Engineer: The target is a DinB-like domain-containing protein from Deinococcus: MGIKARHLIGLAALGGLAWYLRDKNLTHVIARGALDFPASKQNPSQLLKALEDTQTQLSRKFRDLPDTPENRKQLGHILAIERWGTNRLKVFNGAEYHKDSSHEYYPADDATWEDLMNQFVETRLETIRVGQEALANGKDQKVEHNQLGPLSPAGWLKYLNYHAYLEATKFKKAEPVSTQEAQDSGSQTPGLQS

The starting binder is a nanobody, numbered sequentially along its chain: QVQLQESGGGLVQPGGSLRLSCAASGLTDGIFAMGWFRQAPGKEREFVAMIDLLDGDTDYADSVKGRFTISRDNGKNTVYLQMDSLKPEDTAVYYCAAVSFGDPDPDDPDLKISWGQGTQVTVSS

Predicted complex (target, then binder):
């Protein structure tokens, strides 16, 4: 422990608790407004199609990325979140709820880039299968997200798809040999086109 | 880190209109939602409106539905709050918020909320 106990107690008692309580309430409200749809806004077929399209797009992107420790860590993070969320989605299908975190779902430390890419395809296929059932079974239910509060099955699926899509913008590309890729903002994002 | 700058607050008579703006800058990758909260003196901060930046979905507090409209500028990371038919009860500091994916945390999902400094709206005769 590199920090004195008096210092830690002061931060937790005065600042951390007030911030924690305020942030949790507002996060739940934001999650309902941004992620958790009324059933009438996006039908199950459109949502499942978006998951399929994103899987195809990202798998293609991953094949073009260099195999580096940084990129393996980033894809491992995407995998861990989706595996965690897909296991949580099973609660809509009758599984018992247990609070867990993405930390429990990381791929093996020695997984190769090809292993990770294959695991992503397998994980997304499982997300789609479990999610299709959850959309049918859990229409009126919500299941707790560790930070965002209770989400519907559609809200969970939107979260997992947005997380994978937006986190995939953080990979490091190979350095070009003689030309720099011209890449500007304002092009396409799958979320905006769905 | 994300920085949010609000503008457009001011003094207006009941029944009047104002338009708030919030521009996001800095590390804006991963922002997927932005919104507005407000805080009247002596009260807790409360939700006003939210927009999903990827698909355009919106949500509103019941107290402002039909009077307030949230929108976005596709060419910039900027959201707007059009406030019509303003009432004295709408008097508050209005805060912009952004929800984003932060750096990975192996113990928790990686979400964070960024806040602006706020802009004062006063509805008074």
């Amino acid at each position: 422990m590199g920090i004195k106990a008096r210092h830690l107690i002061g931060l937790a008692a005065l600042g951390g608790l007030a911030w924690y309580l305020r942030d949790k309430n507002l996060t739940h409200v934001i999650a309902r407004g941004a992620l958790d749809f009324p059933a009438s806004k996006q039908n199950p077929s459109q949502l499942l199609k978006a998951l399929e399209d994103t899987q195809t797009q990202l798998s293609r992107k991953f094949r073009d990325l260099p195999d580096t420790p940084e990129n393996r860590k980033q894809l491992g993070h995407i995998l861990a979140i989706e595996r965690w969320g897909t296991n949580r989605l099973k609660v809509f299908n009758g599984a018992e709820y247990h609070k867990d975190s993405s930390h429990e779902y990381y791929p093996a430390d020695d997984a190769t880039w090809e292993d990770l890419m294959n695991q992503f395809v397998e994980t997304r296929l499982e997300t789609i299968r479990v999610g299709q059932e959850a959309l049918a079974n859990g229409k009126d239910q919500k299941v707790e997200h560790n930070q965002l509060g209770p989400l519907s099955p559609a809200g969970w699926l939107k979260y997992l798809n947005y997380h994978a899509y937006l986190e995939a913008t953080k990979f490091k590309k190979a350095e070009p040999v003689s030309t720099q890729e011209a890449q500007d903002s304002g092009s396409q994002t799958p979320g905006l086109q769905s | 880190q994300v920085q949010l700058q609000e503008s457009g607050g001011g003094l207006v008579q009941p029944g009047g209109s104002l338009r708030l703006s919030c521009a996001a800058s800095g590390l804006t990758d991963g922002i997927f939602a932005m919104g507005w909260f407000r805080q009247a003196p002596g009260k807790e901060r409360e939700f006003v409106a939210m927009i999903d930046l990827l698909d355009g979905d919106t949500d509103y507090a019941d107290s402002v539905k039909g009077r307030f409209t949230i929108s976005r500028d596709n060419g910039k990371n900027t959201v707007y709050l059009q406030m019509d038919s303003l009432k004295p009860e709408d008097t508050a500091v209005y805060y912009c918020a952004a929800v984003s994916f932060g750096d990975p945390d192996p113990d928790d999902p990686d979400l964070k909320i960024s806040w602006g400094q706020g802009t004062q709206v006063t509805v008074s005769s």

How does it sit?

Analyst: Its framework and CDR2 cover the target helix bearing Leu26 and Ile30. CDR2 also meets target Lys158 and Tyr162, while CDR3 lays Phe101 against Tyr159, Tyr162, His163 and Leu166 and reaches toward Leu148. All structures and effects here are computed, not measured, so real binding may differ.

Engineer: The first trial changes leucine 111 to tyrosine in CDR3, where leucine touches target Leu148. Does predicted binding weaken or strengthen?

Analyst: It weakens. No reliable pose emerges, so contacts can't explain it, though the ring may be too bulky.

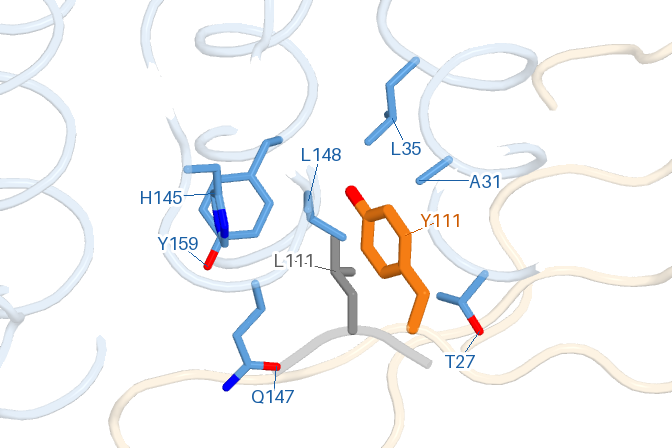
Leucine 111 to tyrosine near target Gln147 and Leu148, with the old side chain gray, the new one orange and target residues blue. Here and below, any dashes link polar atoms that lie close in one sampled model; the description keeps to bonds found in a majority of the models.

Engineer: What's the predicted effect of changing that same leucine 111 to valine?

Analyst: Strongly positive, and this becomes the working design. Valine keeps the Leu148 contact and adds a backbone hydrogen bond to target Gln147. A shorter side chain probably lets the loop settle closer.

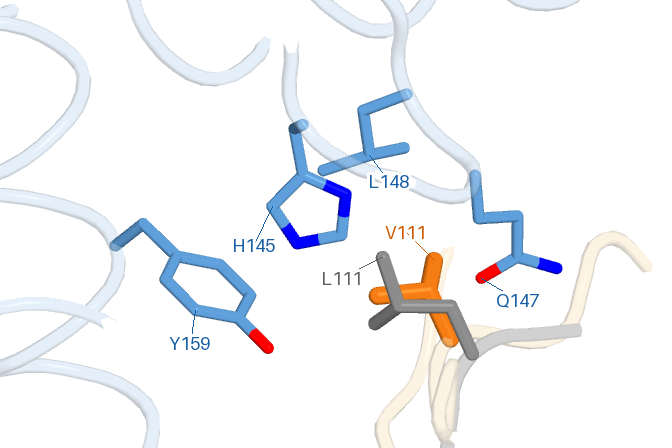
Leucine 111 to valine near target Gln147 and Leu148.

Engineer: Next come aspartate 59 to serine in CDR2 and proline 109 to glycine in CDR3. The old residues now touch target Phe37 and Gln147, respectively. Is predicted binding lower or higher?

Analyst: Higher, and both carry forward. Serine stays against Phe37, glycine's backbone hydrogen-bonds to target Tyr159, and binder Asp110 reaches target His163. This trial alone can't divide the credit.

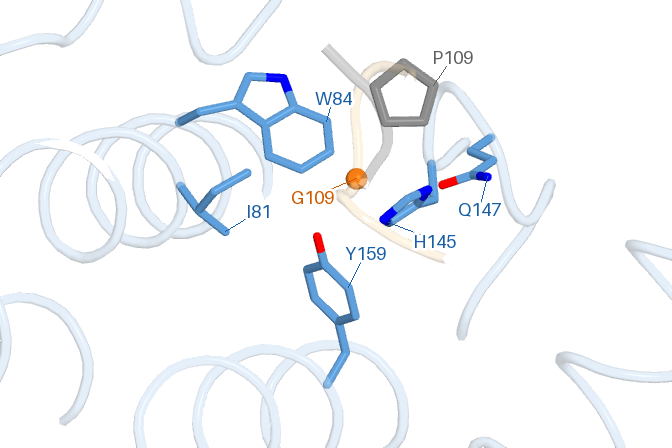
Proline 109 to glycine near target Gln147 and Tyr159.

Engineer: Valine 111 holds target Gln147 and Leu148. Does changing valine 111 to phenylalanine weaken or strengthen modelled binding?

Analyst: It weakens it. The ring adds target Ile30 and Leu35, but binder Gly109 loses Tyr159 and Asp110 loses His163. Bulk seems to displace the neighboring loop.

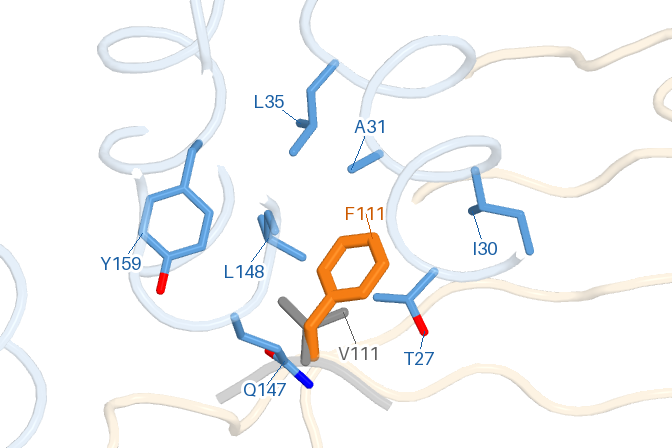
Valine 111 to phenylalanine near target Ile30, Leu35 and Leu148.

Engineer: What's the expected effect of reverting serine 59 to aspartate, beside target Phe37?

Analyst: Positive, so the working design regains aspartate, and the earlier gain belongs to glycine 109. The Phe37 contact persists. Elsewhere, binder Asp107 gains backbone bonds with target Ser102, and Asp52 trades its salt bridge to target Lys158 for contact with Pro38. Nothing local explains the preference.

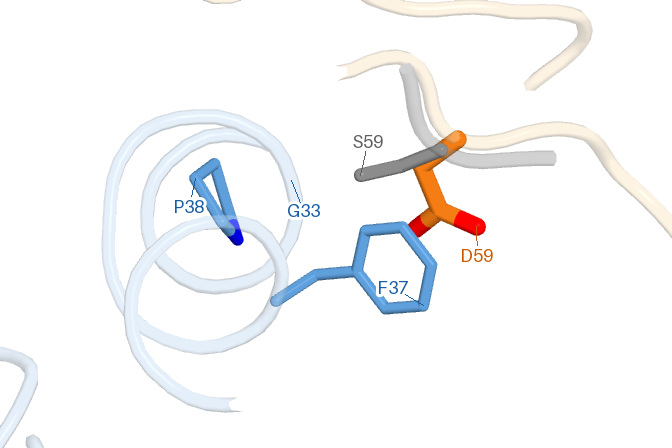
Serine 59 to aspartate near target Phe37 and Pro38.

Engineer: CDR2's aspartate 57 rests against target Pro38. Is predicted binding lower or higher after aspartate 57 to asparagine?

Analyst: Essentially the same, so aspartate stays. Asparagine touches Pro38 and also target Lys41; the charge appears dispensable.

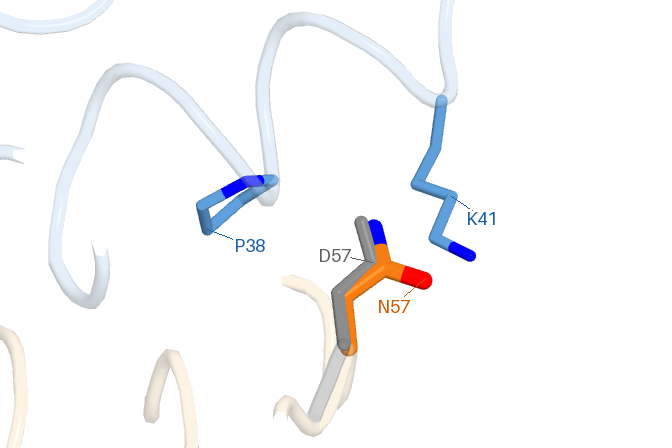
Aspartate 57 to asparagine near target Pro38 and Lys41.

Engineer: Now aspartate 55 to threonine in CDR2, with proline 106 to tyrosine in CDR3. Aspartate salt-bridges target Lys158 and hydrogen-bonds Tyr162; proline touches target His77. Does predicted binding weaken or strengthen?

Analyst: It weakens. Threonine only grazes those partners, and tyrosine merely brushes target His103. Binder Asp103 also loses its hydrogen bond to target Gln147. Either substitution could be responsible.

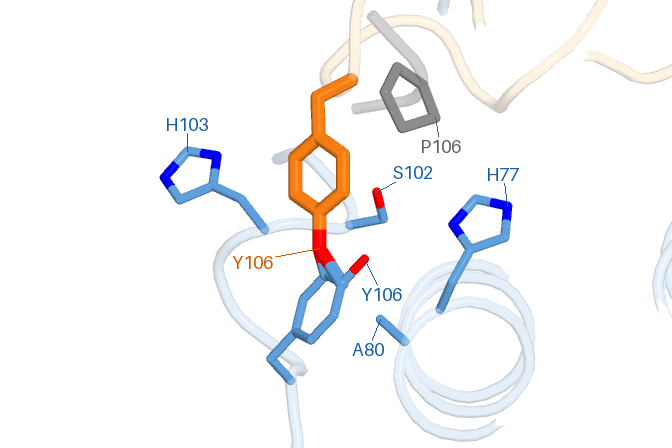
Proline 106 to tyrosine near target His77 and His103.

Engineer: CDR1's alanine 33 sits against target Ala34. What's the computed effect of alanine 33 to isoleucine?

Analyst: Strongly negative. Isoleucine still touches Ala34, but binder Met50 loses target Ile30 and Phe32 loses Leu35. The branched side chain probably crowds a close fit against the helix.

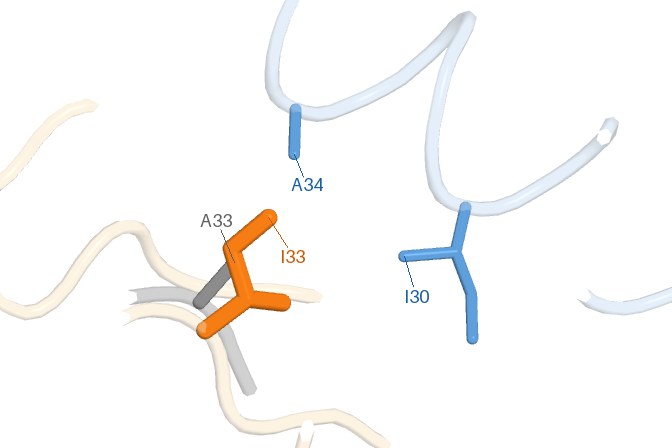
Alanine 33 to isoleucine near target Ile30 and Ala34.

Engineer: CDR3's aspartate 108 hydrogen-bonds target Asn146 and touches Gln147. Is expected binding lower or higher after aspartate 108 to asparagine?

Analyst: Neither, and the working design is unchanged. The amide preserves those contacts, suggesting they need no charge.

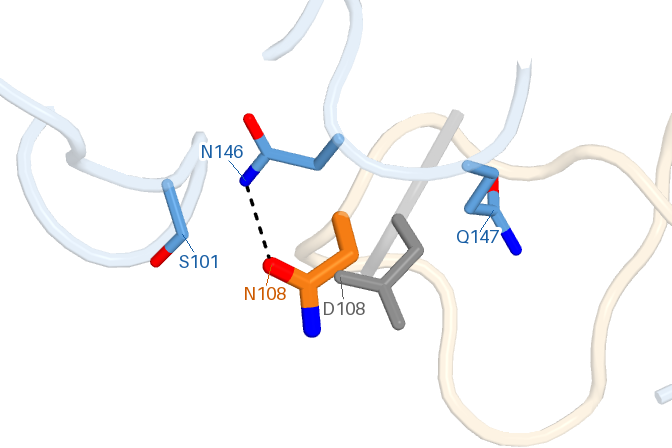
Aspartate 108 to asparagine near target Asn146 and Gln147.

Engineer: Take aspartate 103 to glutamate with proline 106 to leucine, both in CDR3. Aspartate bonds to target Gln147, and proline touches His77. Does modelled binding weaken or strengthen?

Analyst: It weakens sharply. Glutamate finds no lasting partner, leucine hardly reaches target His103, and binder Asp108 loses its Asn146 bond. The loop's shape may depend on either original residue.

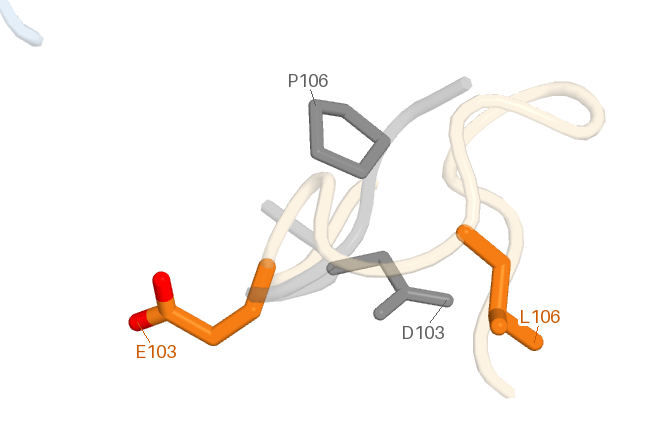
Proline 106 to leucine and aspartate 103 to glutamate, with the old binder overlaid on the new pose and no target residue close enough to draw.

Engineer: What's the predicted effect of leucine 54 to phenylalanine with valine 111 to proline? The CDR2 leucine touches target Tyr162 and Leu166, while valine holds Gln147 and Leu148.

Analyst: Negative. Phenylalanine adds target Tyr165 and proline adds Ala31, but the Gln147 backbone bond disappears and the pose shifts. Proline's lack of a backbone NH may matter, though neither substitution is isolated.

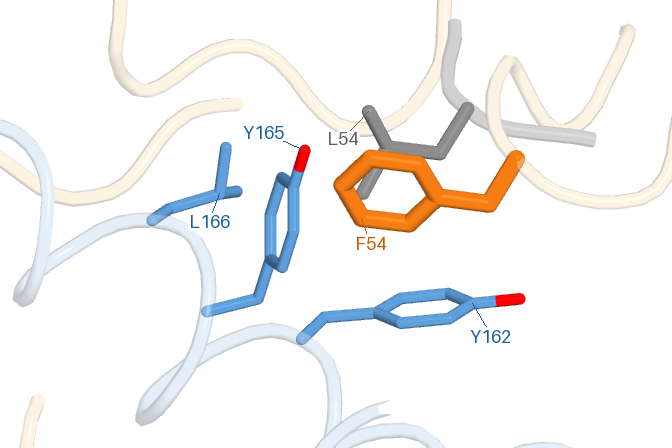
Leucine 54 to phenylalanine near target Tyr162, Tyr165 and Leu166.

Engineer: CDR2's aspartate 52 touches target Pro38 and hydrogen-bonds Tyr162. Is predicted binding lower or higher after aspartate 52 to glycine?

Analyst: About the same, so aspartate remains. Glycine makes no persistent contact, while binder Phe32 gains target Ala34. The lost interactions apparently contribute little overall.

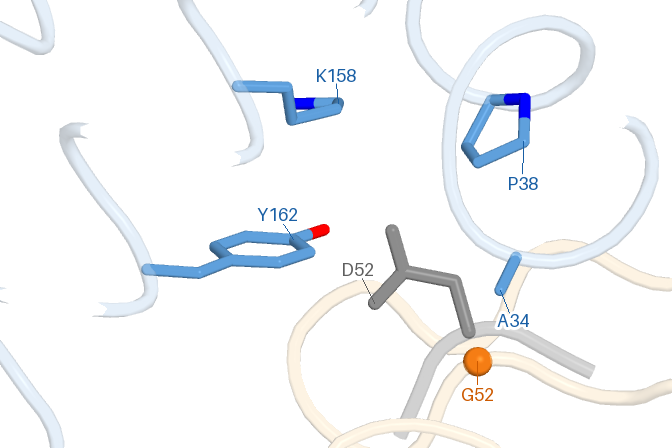
Aspartate 52 to glycine near target Pro38 and Tyr162.

Engineer: Next are methionine 50 to phenylalanine in CDR2 and valine 99 to leucine in CDR3. Methionine covers target Ile30, Gly33 and Ala34; valine skims Ile30 and Ala34. Does computed binding weaken or strengthen?

Analyst: It weakens. Both new residues touch Ile30, but position 50 loses Gly33, and binder Ala33 loses Ala34. Their combined bulk may push the helix away.

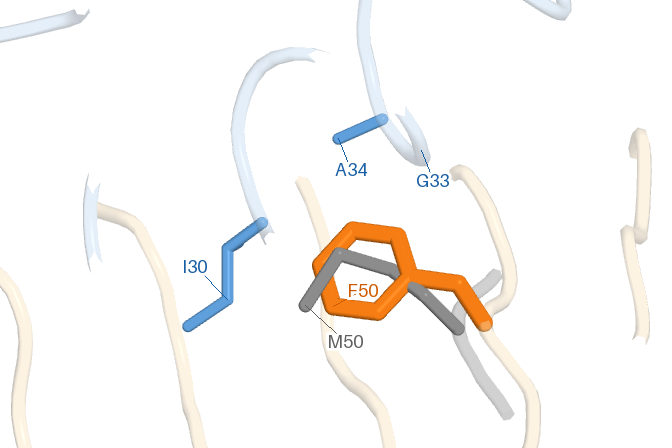
Methionine 50 to phenylalanine near target Ile30, Gly33 and Ala34.

Engineer: What's the expected effect of isoleucine 31 to proline with aspartate 52 to phenylalanine? The CDR1 isoleucine grazes target Leu166; aspartate meets Pro38 and Tyr162.

Analyst: Strongly negative. Proline makes no stable contact, and phenylalanine touches target Ala34 and Tyr162 without the hydrogen bond. Since glycine is tolerated at 52, crowding or a distorted CDR1 seems likelier than that lost bond.

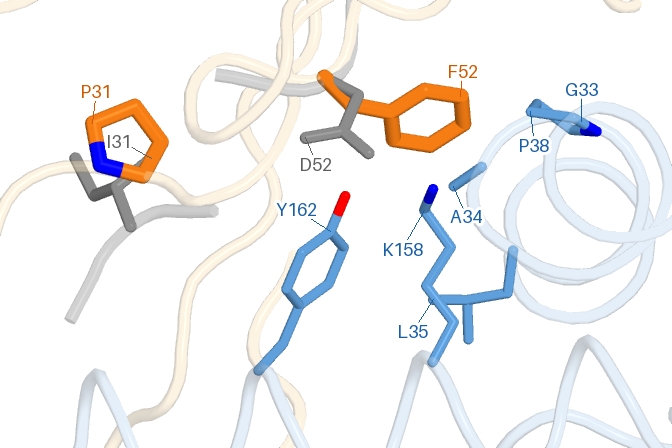
Aspartate 52 to phenylalanine and isoleucine 31 to proline, with target Ala34, Pro38 and Tyr162.

Engineer: Now aspartate 29 to threonine with aspartate 55 to methionine. The former, in CDR1, brushes target Leu166 and Thr169; the latter bonds to Lys158 and Tyr162. Is modelled binding lower or higher?

Analyst: Essentially the same, and neither carries forward. Both new residues only skim those partners. The salt bridge looks dispensable, which casts suspicion on tyrosine 106 in the earlier pairing, without proving it.

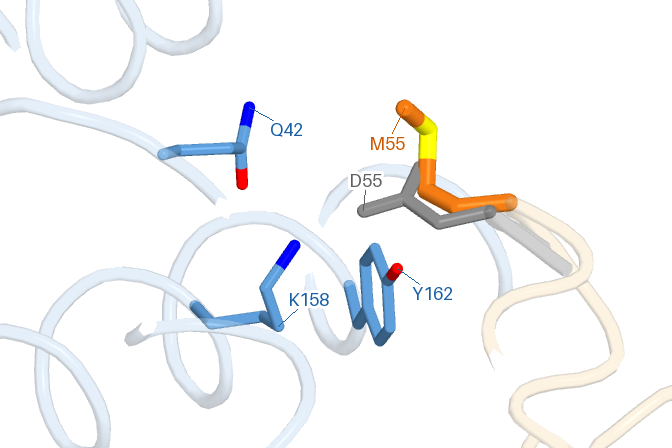
Aspartate 55 to methionine near target Lys158 and Tyr162.

Engineer: Leucine 54 lies against target Tyr162 and Leu166. Does leucine 54 to asparagine weaken or strengthen predicted binding?

Analyst: It weakens it greatly. Asparagine keeps Tyr162 but loses Leu166, and binder Asp55 loses its hydrogen bond to Tyr162. A polar amide probably suits this hydrophobic patch poorly.

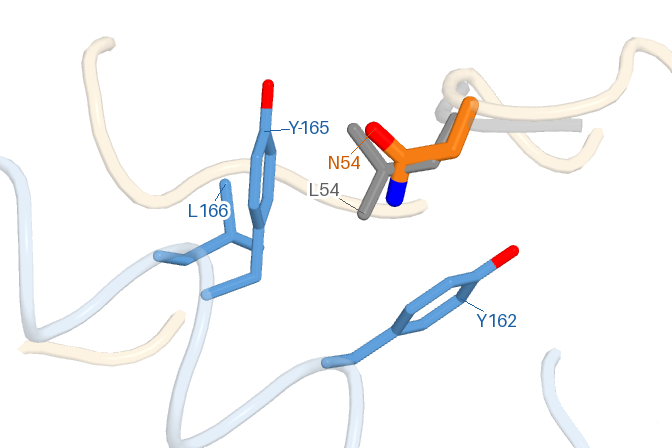
Leucine 54 to asparagine near target Tyr162 and Leu166.

Engineer: Valine 99 only just reaches target Ile30 and Ala34. What's the computed effect of valine 99 to histidine?

Analyst: Strongly negative. Histidine presses against target Thr27 and Ile30, while binder Glu44 loses target Arg22 and Asp103 loses Gln147. As with leucine here, added size may disturb the fit.

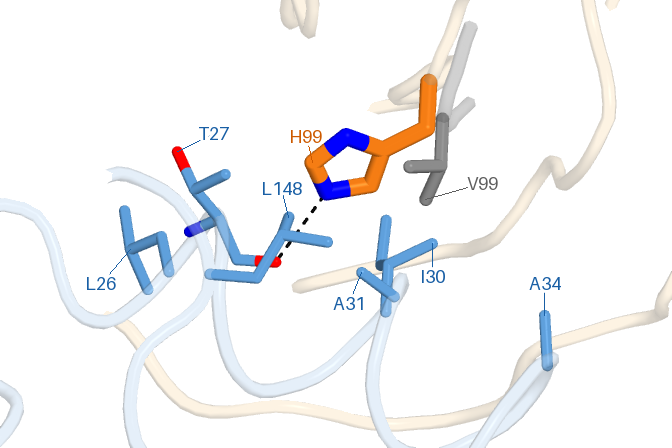
Valine 99 to histidine near target Thr27, Ile30 and Ala34.

Engineer: Glycine 109 bonds through its backbone to target Gln147 and Tyr159. Is predicted binding lower or higher after glycine 109 to serine?

Analyst: Much lower. Serine hydrogen-bonds Gln147, but the Tyr159 bond goes, and binder Pro106 loses target His77. With proline also faring worse, this spot probably needs glycine's size or backbone freedom.

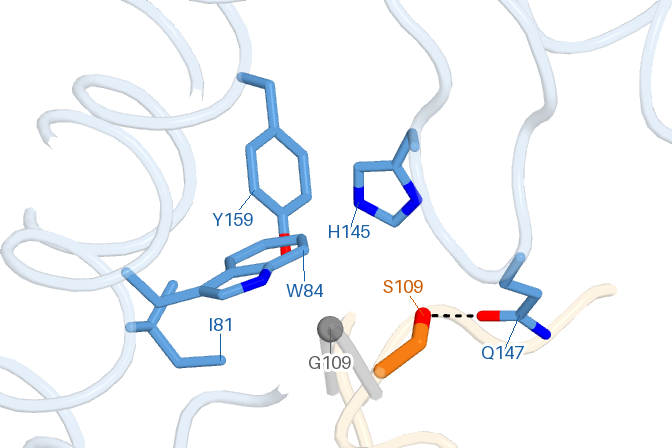
Glycine 109 to serine near target Gln147 and Tyr159.

Engineer: Which design is best overall?

Analyst: The one carrying leucine 111 to valine and proline 109 to glycine. Its predicted binding is far better than the start's, with a confidently modelled interface: QVQLQESGGGLVQPGGSLRLSCAASGLTDGIFAMGWFRQAPGKEREFVAMIDLLDGDTDYADSVKGRFTISRDNGKNTVYLQMDSLKPEDTAVYYCAAVSFGDPDPDDGDVKISWGQGTQVTVSS

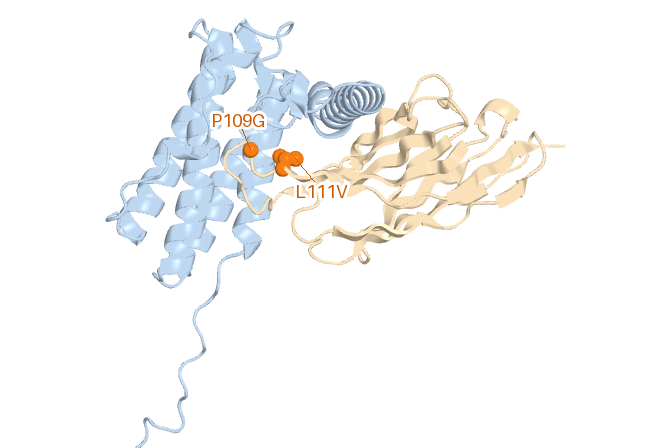
The final complex, with the target pale blue, the binder pale orange and side chains differing from the start as orange spheres.

Engineer: What does this target want from a binder?

Analyst: The predictions favor glycine at binder position 109 and compact valine at 111, letting the CDR3 backbone bond to target Gln147 and Tyr159. They favor hydrophobic leucine at 54 against target Tyr162 and Leu166, small residues at 33 and 99 facing the Ile30 helix, and aspartate over serine at 59. Binder Phe37, Phe101, Ile113 and Trp115 supply hydrophobic contacts but remain untested. Met50, Asp103 and Pro106 seem worth keeping, though they change only in paired substitutions. Charges at 52, 55, 57 and 108 each look optional. Avoid aromatics at 111, a side chain at 109, a polar amide at 54 and added bulk against the helix.